Q: What chemical problem does this site pose?

A: The target, a YxeA family protein from Lactococcus, presents greasy and aromatic side chains among charged groups and exposed backbone. A binder has to cover the former while giving the latter polar partners. All structures and changes in binding here are computed, with no measurement to confirm them.

Q: The target sequence is: MKKIILLYSAVFLIIGGSAYSWYQSQYKGDNYYVRIYDEYKPSEKEVYKKGKKVIRYTYTVQGFDEKGDSQILKFSTFYKIKPYSYLEIFYNEENGSVDWVGRDRSEIPKNALEQLQ

The starting minibinder, our first reference, is: MEKFLRFIRRQLQEMQEIIGSRELFERLIAAAPEVEVDEDEELEDVALRVIDALYEGLERISPSISESEVNAVDGAIMKAKQDLLEYIYDN

Backbone model:
Amino acid sequence: MKKIILLYSAVFLIIGGSAYSWYQSQYKGDNYYVRIYDEYKPSEKEVYKKGKKVIRYTYTVQGFDEKGDSQILKFSTFYKIKPYSYLEIFYNEENGSVDWVGRDRSEIPKNALEQLQ
Amino acid sequence: MEKFLRFIRRQLQEMQEIIGSRELFERLIAAAPEVEVDEDEELEDVALRVIDALYEGLERISPSISESEVNAVDGAIMKAKQDLLEYIYDN
């Protein structure tokens, strides 16, 4: 049986208050900003997921918070991040989880951006 | 499949919050091609088509928006891509 995903219909399913609350709970915590430079090479590990061989990329990079204070951050992806990308890192110390979002340079706080140039 | 399709819709909704502009998000989604799936289809193939559709939508609107807006949308798509791949490989 075929089903069609209408990406536009996702707009009508948005529940602003509920989505906003979930977003805040996921991204509340210590926020750091990093830049992935062209010469940086993440470590690579082959893993087997559901019978398929995939590459897990692990980034260990220096990030800066909105005050410009630094921390070493470690996170993994299933694809290489585009060189010179800026990322916002959401680190939750209570459970060790790390989430991240790509950002434009204009979205980086001034004190962190000064450290990432 | 139904759980995965709900997960995709959740990720699309989160992209609006990440982008920070409802208008820009709506333009992206309107420009993106529709994705057709079969119930027997592998979840990875569906995810890749959703991701490709989002990038195609961004390419279609990019001439009419600023470089900063392009980068913000690209960053939101990067997040959605990672979440979809994590769902597939960890479930």

How would binding shift if the binder took on Glu42 to Ile and Glu67 to Val?

A: It would probably weaken sharply. Glu42, in a loop, has no steady target contact, and Glu67, in helix 4, only grazes the target's Asp104. The variant cannot be placed confidently, which these sparse contacts do not explain.

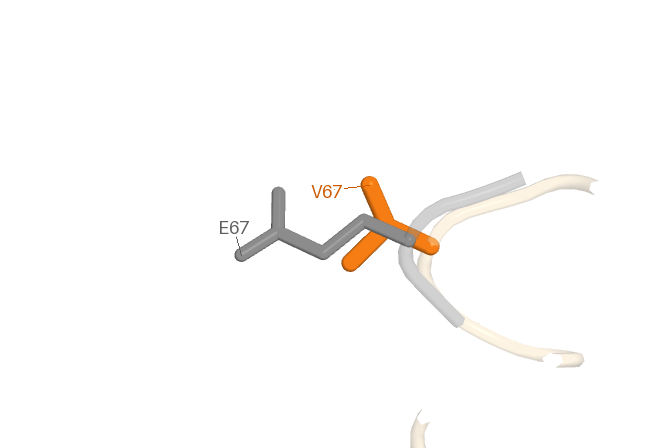
Glu67 to Val, overlaid on the reference pose, with the old side chain gray, the new one orange and no target residue (blue in other close-ups) near enough to draw. Each close-up shows one of several predicted models, with close polar atoms joined by dashes; the description keeps to bonds found in a majority of the models.

Q: Do Glu2 to Ile, Asp74 to Ser and Leu85 to Glu strengthen binding?

A: No, predicted binding gets much weaker, with no reliable pose. Glu2 has no steady contact, but in helix 4, Asp74 pairs with the target's Lys82 and Leu85 rests on its Phe78. Removing a salt bridge and putting charge against a ring could both hurt.

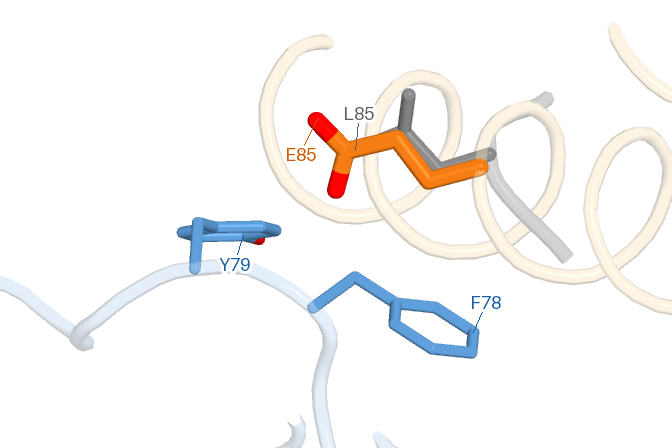
Leu85 to Glu, overlaid on the reference pose near target Phe78 and Tyr79.

Q: Is binding impaired by Glu17 to Met, Asp38 to Tyr and Ser68 to Tyr?

A: Yes, severely in the prediction, and the pose is uncertain. In the reference, Glu17 lies against target Tyr20 and Tyr23, Asp38 brushes the target's N-terminus, and Ser68 hydrogen-bonds to target Asp104. Tyrosine may be too long to preserve that bond.

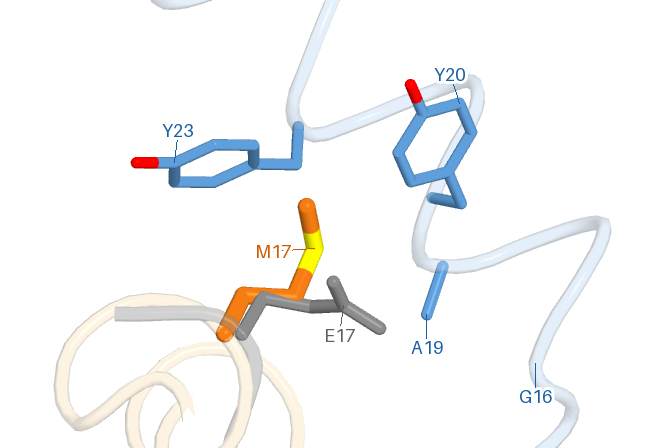
Glu17 to Met, overlaid on the reference pose near target Tyr20 and Tyr23.

Q: Does a variant with Phe25 to Lys, Ile29 to Tyr and Ala76 to Thr outperform the reference?

A: It is predicted to fall far short, without a trustworthy pose. In helix 2, Phe25 covers target Ile14, and Ile29 meets target Leu7, Tyr8 and Val11; Ala76 skims target Gly102. Added charge or bulk may suit these surfaces poorly.

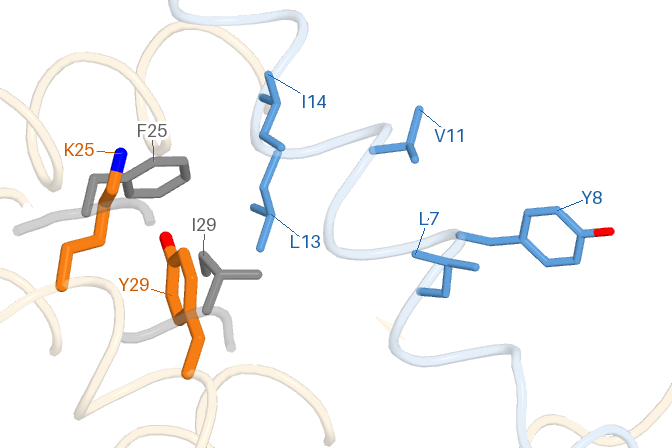
Ile29 to Tyr and Phe25 to Lys, with target Leu7, Tyr8, Val11 and Ile14.

Q: Should Leu12 to Gln with Met78 to Trp be avoided?

A: Yes, computed binding drops steeply and no dependable pose emerges. Leu12, in helix 1, touches target Leu7 and Ala10, poor company for an amide. Met78 lies on target Trp100 and makes a backbone hydrogen bond to target Tyr79, an arrangement a rigid indole might crowd.

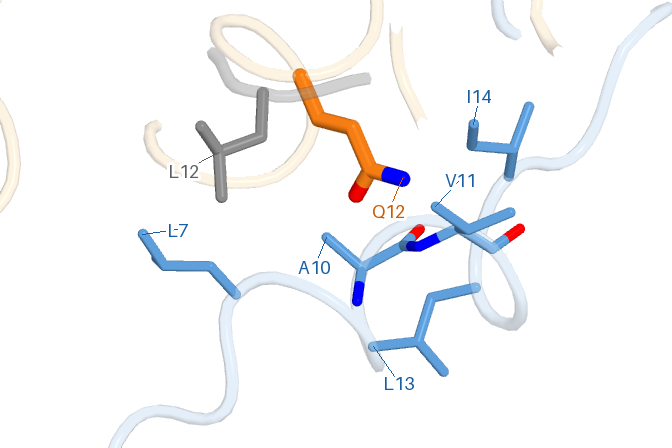
Leu12 to Gln, overlaid on the reference pose near target Leu7 and Ala10.

Q: What would Glu26 to Asp, Glu36 to Phe and Asn71 to Asp do to binding?

A: It would likely weaken greatly, with the pose unresolved. Glu26 leans on target Val11, and Glu36 grazes target Lys3 and Ile4. Asn71 hydrogen-bonds to target Asp104, so swapping its amide for a carboxylate could turn attraction into repulsion.

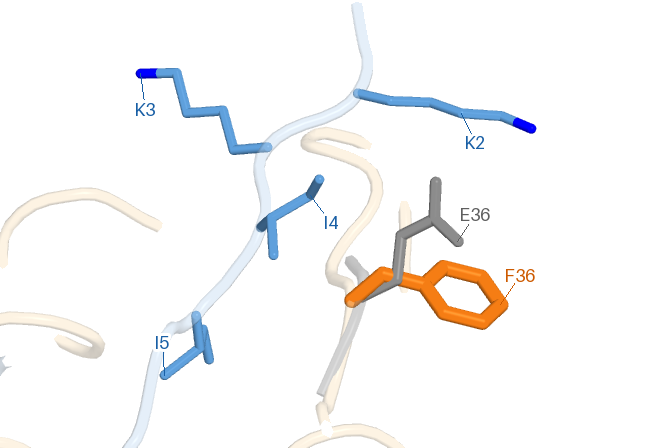
Glu36 to Phe, overlaid on the reference pose near target Lys3 and Ile4.

Q: Do Gln16 to Met and Leu85 to Tyr strengthen binding?

A: No, the model gives far weaker binding and no convincing pose. Gln16 sits against target Ile14, and Leu85 against target Phe78. Both replacements could in principle pack there, so the contacts leave this unexplained.

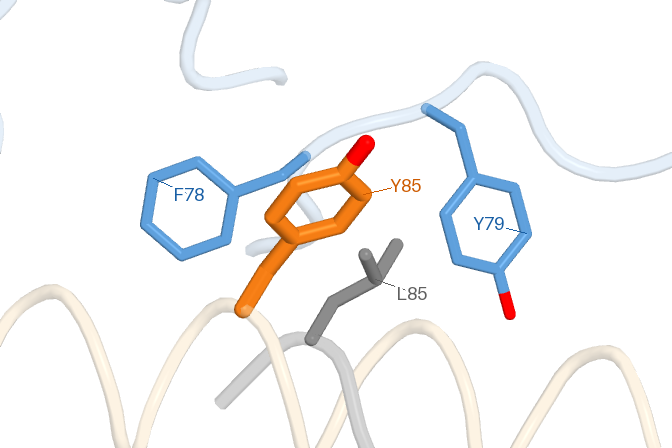
Leu85 to Tyr, with target Phe78 and Tyr79.

Q: Is binding impaired by Arg22 to Tyr, Glu36 to Gln and Gly75 to Leu?

A: Yes, a large loss is predicted, with no settled pose. Arg22 and Glu36 hardly reach the target, but Gly75 forms a backbone-to-backbone hydrogen bond with target Gly102. So close an approach may leave no room for a side chain.

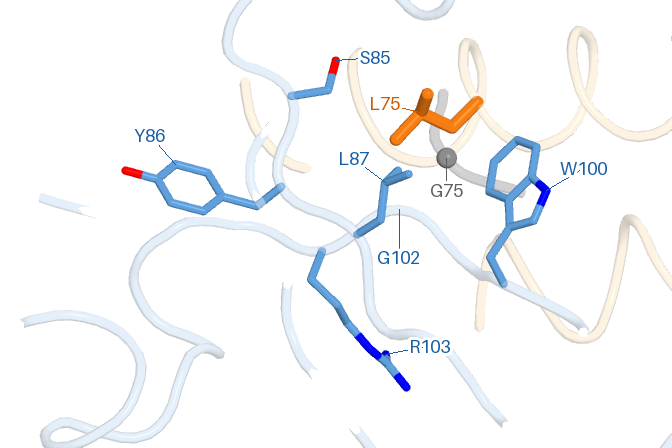
Gly75 to Leu, with target Leu87, Trp100, Gly102 and Arg103.

Q: Does a variant with Arg9 to Pro, Val46 to Met and Ala72 to Ser beat the reference?

A: Its predicted performance is on par, so the reference stays. Pro9 gives up arginine's contact with target Leu13, and position 46 remains off the interface. Ser72 turns a glancing contact into a hydrogen bond with target Glu107, and Ser68 gains one with target Ser106. Leu12 and Ile29 lose some packing, so gains and losses may cancel.

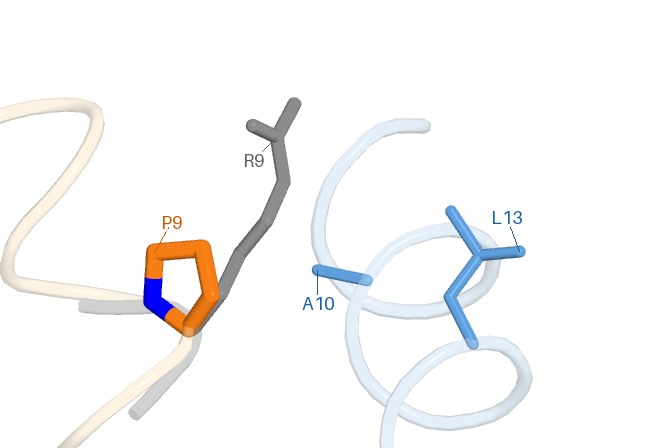
Arg9 to Pro, with target Ala10 and Leu13.

Q: Should Lys79 to Asp with Gln82 to Glu be avoided?

A: Yes, modelled binding falls heavily and the pose is unreliable. Lys79 forms a salt bridge with target Asp99 and touches target Tyr27 and Val101. Gln82 packs against target Thr77 and Trp100 and hydrogen-bonds to the backbone of target Phe78. With the binder's Asp83 already near Asp99, more acid probably adds repulsion.

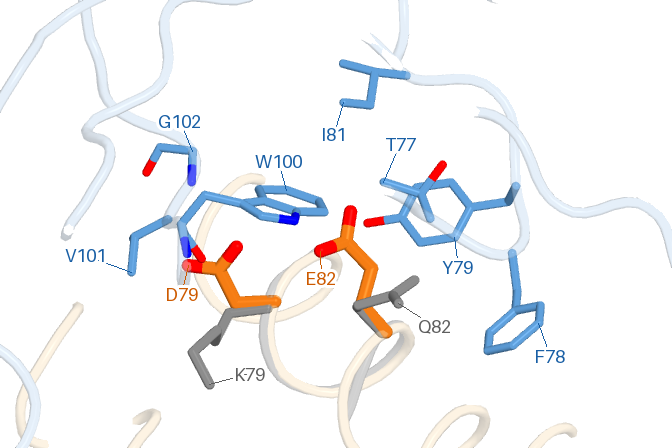
Lys79 to Asp and Gln82 to Glu, overlaid on the reference pose near target Thr77, Phe78, Trp100 and Val101.

Q: How would binding shift with Phe25 to Ala and Glu42 to Asp?

A: It would probably strengthen, and this variant becomes the reference. The contacts do not say why: Ala25 loses the ring's contact with target Ile14, position 42 stays away from the target, and Lys79 loses its hydrogen bond to target Tyr27. The ring seems dispensable, so its removal alone is unlikely to explain the earlier lysine variant.

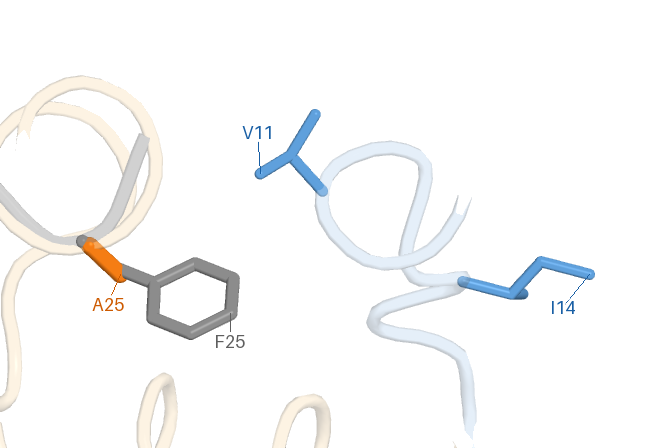
Phe25 to Ala, with target Val11 and Ile14.

Q: Do Ile29 to Val and Ala30 to Phe improve binding?

A: No, it is expected to be much weaker, and the pose is in doubt. Ile29 now touches target Leu7, while Ala30 skims target Tyr8. Shrinking one and enlarging its neighbor may spoil the fit of helix 2.

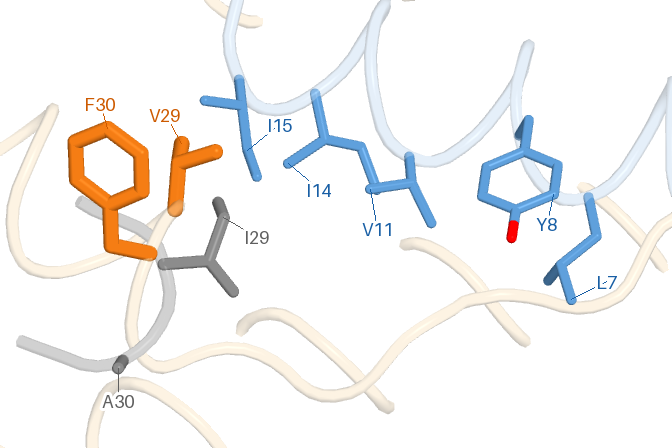
Ile29 to Val and Ala30 to Phe, with target Leu7, Tyr8 and Val11.

Q: Is binding impaired by Ser68 to His and Gln82 to Met?

A: Yes, greatly, according to the prediction. His68 keeps the hydrogen bond to target Asp104 and adds packing. Met82 touches target Tyr79 and Trp100 but cannot make glutamine's bond to the Phe78 backbone, and Asp74 loses its salt bridge with target Lys82. The extra packing, including Gln16 on target Ile14, apparently cannot repay those polar losses.

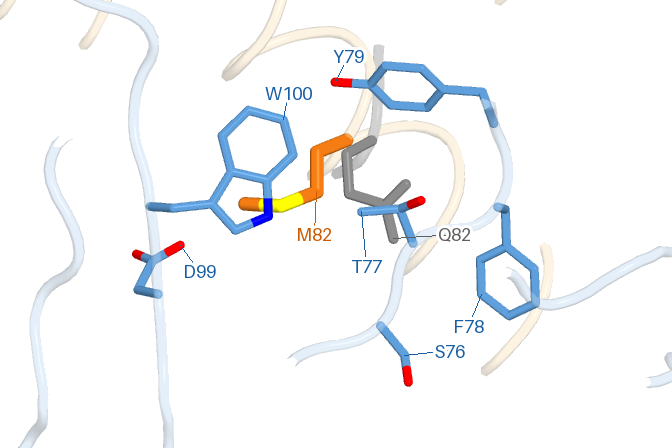
Gln82 to Met, with target Thr77, Phe78, Tyr79 and Trp100.

Q: Does a variant with Gln16 to Glu, Ala32 to Phe and Gly75 to Tyr outperform the reference?

A: It underperforms by a wide computed margin, with no credible pose. Neither Gln16 nor Ala32 has a steady contact in this reference. Suspicion again falls on bulk at position 75, facing target Gly102, though no trial isolates it.

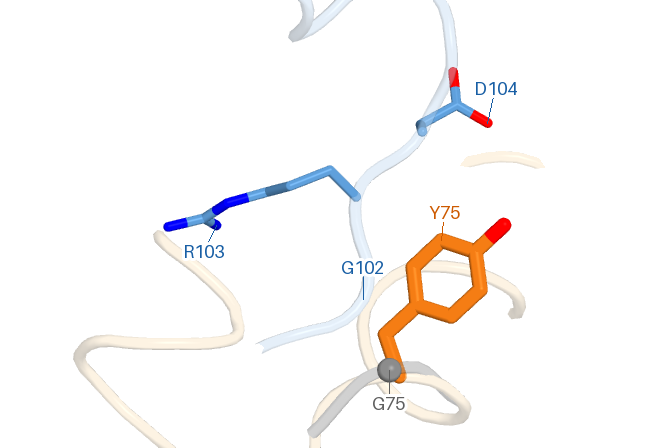
Gly75 to Tyr, with target Gly102, Arg103 and Asp104.

Q: Should Glu2 to Asn with Ala72 to Gly be avoided?

A: Yes, predicted binding drops sharply. Position 2 stays off the interface, and position 72 still grazes target Asp104 and Glu107. Asp38 gains contact with target Met1, while Ile18 loses its backbone hydrogen bond to target Arg103. Glycine might loosen helix 4, but the contacts explain little.

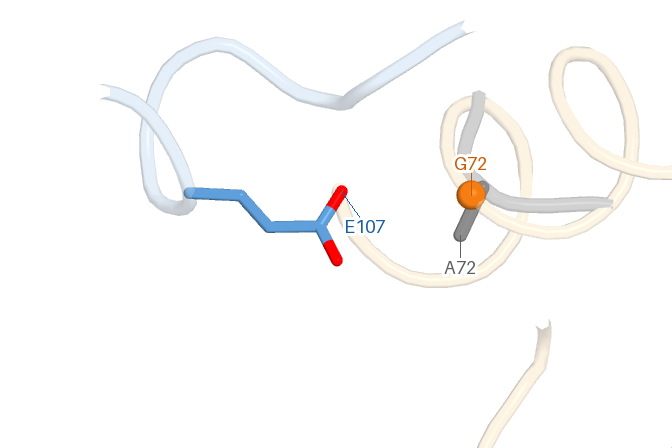
Ala72 to Gly, with target Glu107.

Q: How would binding respond to Glu14 to Val, Ile18 to Met and Val35 to Leu?

A: It would probably strengthen, making this the new reference. Val14 gives up contact with target Trp22. Met18 keeps isoleucine's contact with target Val101 and backbone bond to Arg103, and also reaches target Tyr23 and Phe90, perhaps because it is longer and more flexible. Position 35 goes from brushing the target to a backbone hydrogen bond with its Leu6. Elsewhere, Glu39, Tyr89 and Asp90 gain contacts with target Lys2, Lys49 and Arg56, respectively. No single mutation can take the credit.

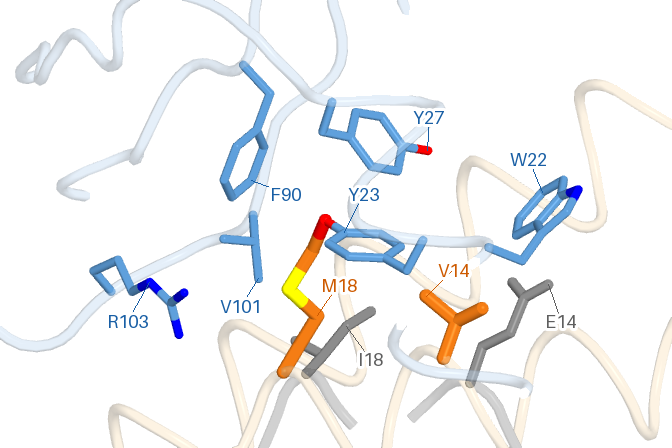
Ile18 to Met and Glu14 to Val, with target Trp22, Tyr23, Phe90 and Val101.

Q: Do Gln16 to Leu, Met18 to Ile and Ala72 to Lys strengthen binding?

A: No, predicted binding gets far weaker. Leu16 and Lys72 replace light touches with packing on target Ile15 and Glu107, but Ile18 keeps only target Val101, losing Tyr23, Phe90 and the Arg103 bond. The pose shifts, Gly75 parts from target Gly102, and Glu44 trades target Lys52 for Lys50. The new contacts seemingly cannot offset this disruption.

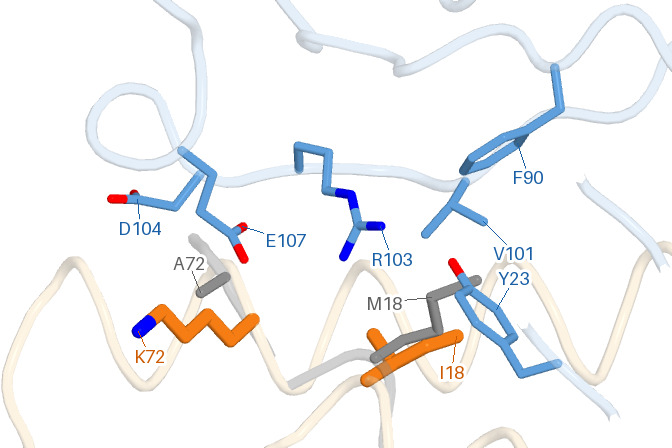
Met18 to Ile and Ala72 to Lys, with target Tyr23, Phe90, Val101 and Glu107.

Q: Which design is best overall?

A: The one carrying Glu14 to Val, Ile18 to Met, Phe25 to Ala, Val35 to Leu and Glu42 to Asp. It is predicted to bind far better than the start, with a confidently modelled interface.

Its sequence is: MEKFLRFIRRQLQVMQEMIGSRELAERLIAAAPELEVDEDEDLEDVALRVIDALYEGLERISPSISESEVNAVDGAIMKAKQDLLEYIYDN

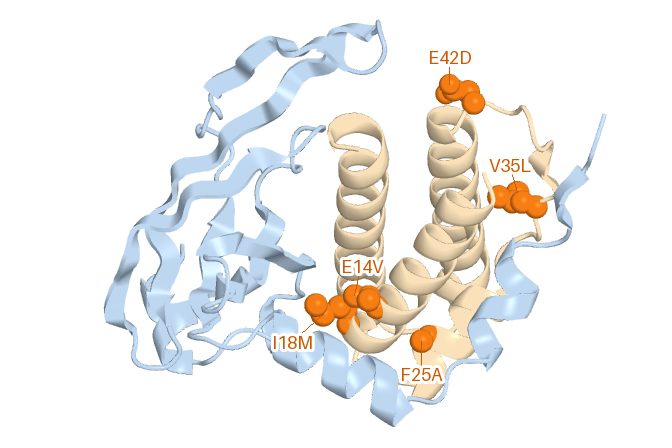
The final complex, with the target pale blue, the binder pale orange and the side chains that differ from the start as orange spheres.

Q: What does this target want from a binder?

A: The predictions favor keeping helix 4 intact: Gly75 against target Gly102, hydrogen-bond donors at 68 and 71 for Asp104, and an amide at 82 for the Phe78 backbone. Nonpolar Met78 covers the target's Trp100, and Leu85 and Tyr89 its Phe78. Charges should be complementary, with binder Glu44, Asp74, Lys79 and Asp90 facing target Lys52, Lys82, Asp99 and Lys49, respectively.

They also favor a flexible hydrophobic side chain at 18, reaching target Tyr23, Phe90 and Val101, and backbone pairing of binder Leu35 and Val37 with target Leu6 and Ile4. They disfavor bulk at 75, acids at 71 or 79, and trading the amide at 82 for nonpolar packing. Since every trial combines mutations, each single-position preference remains an inference.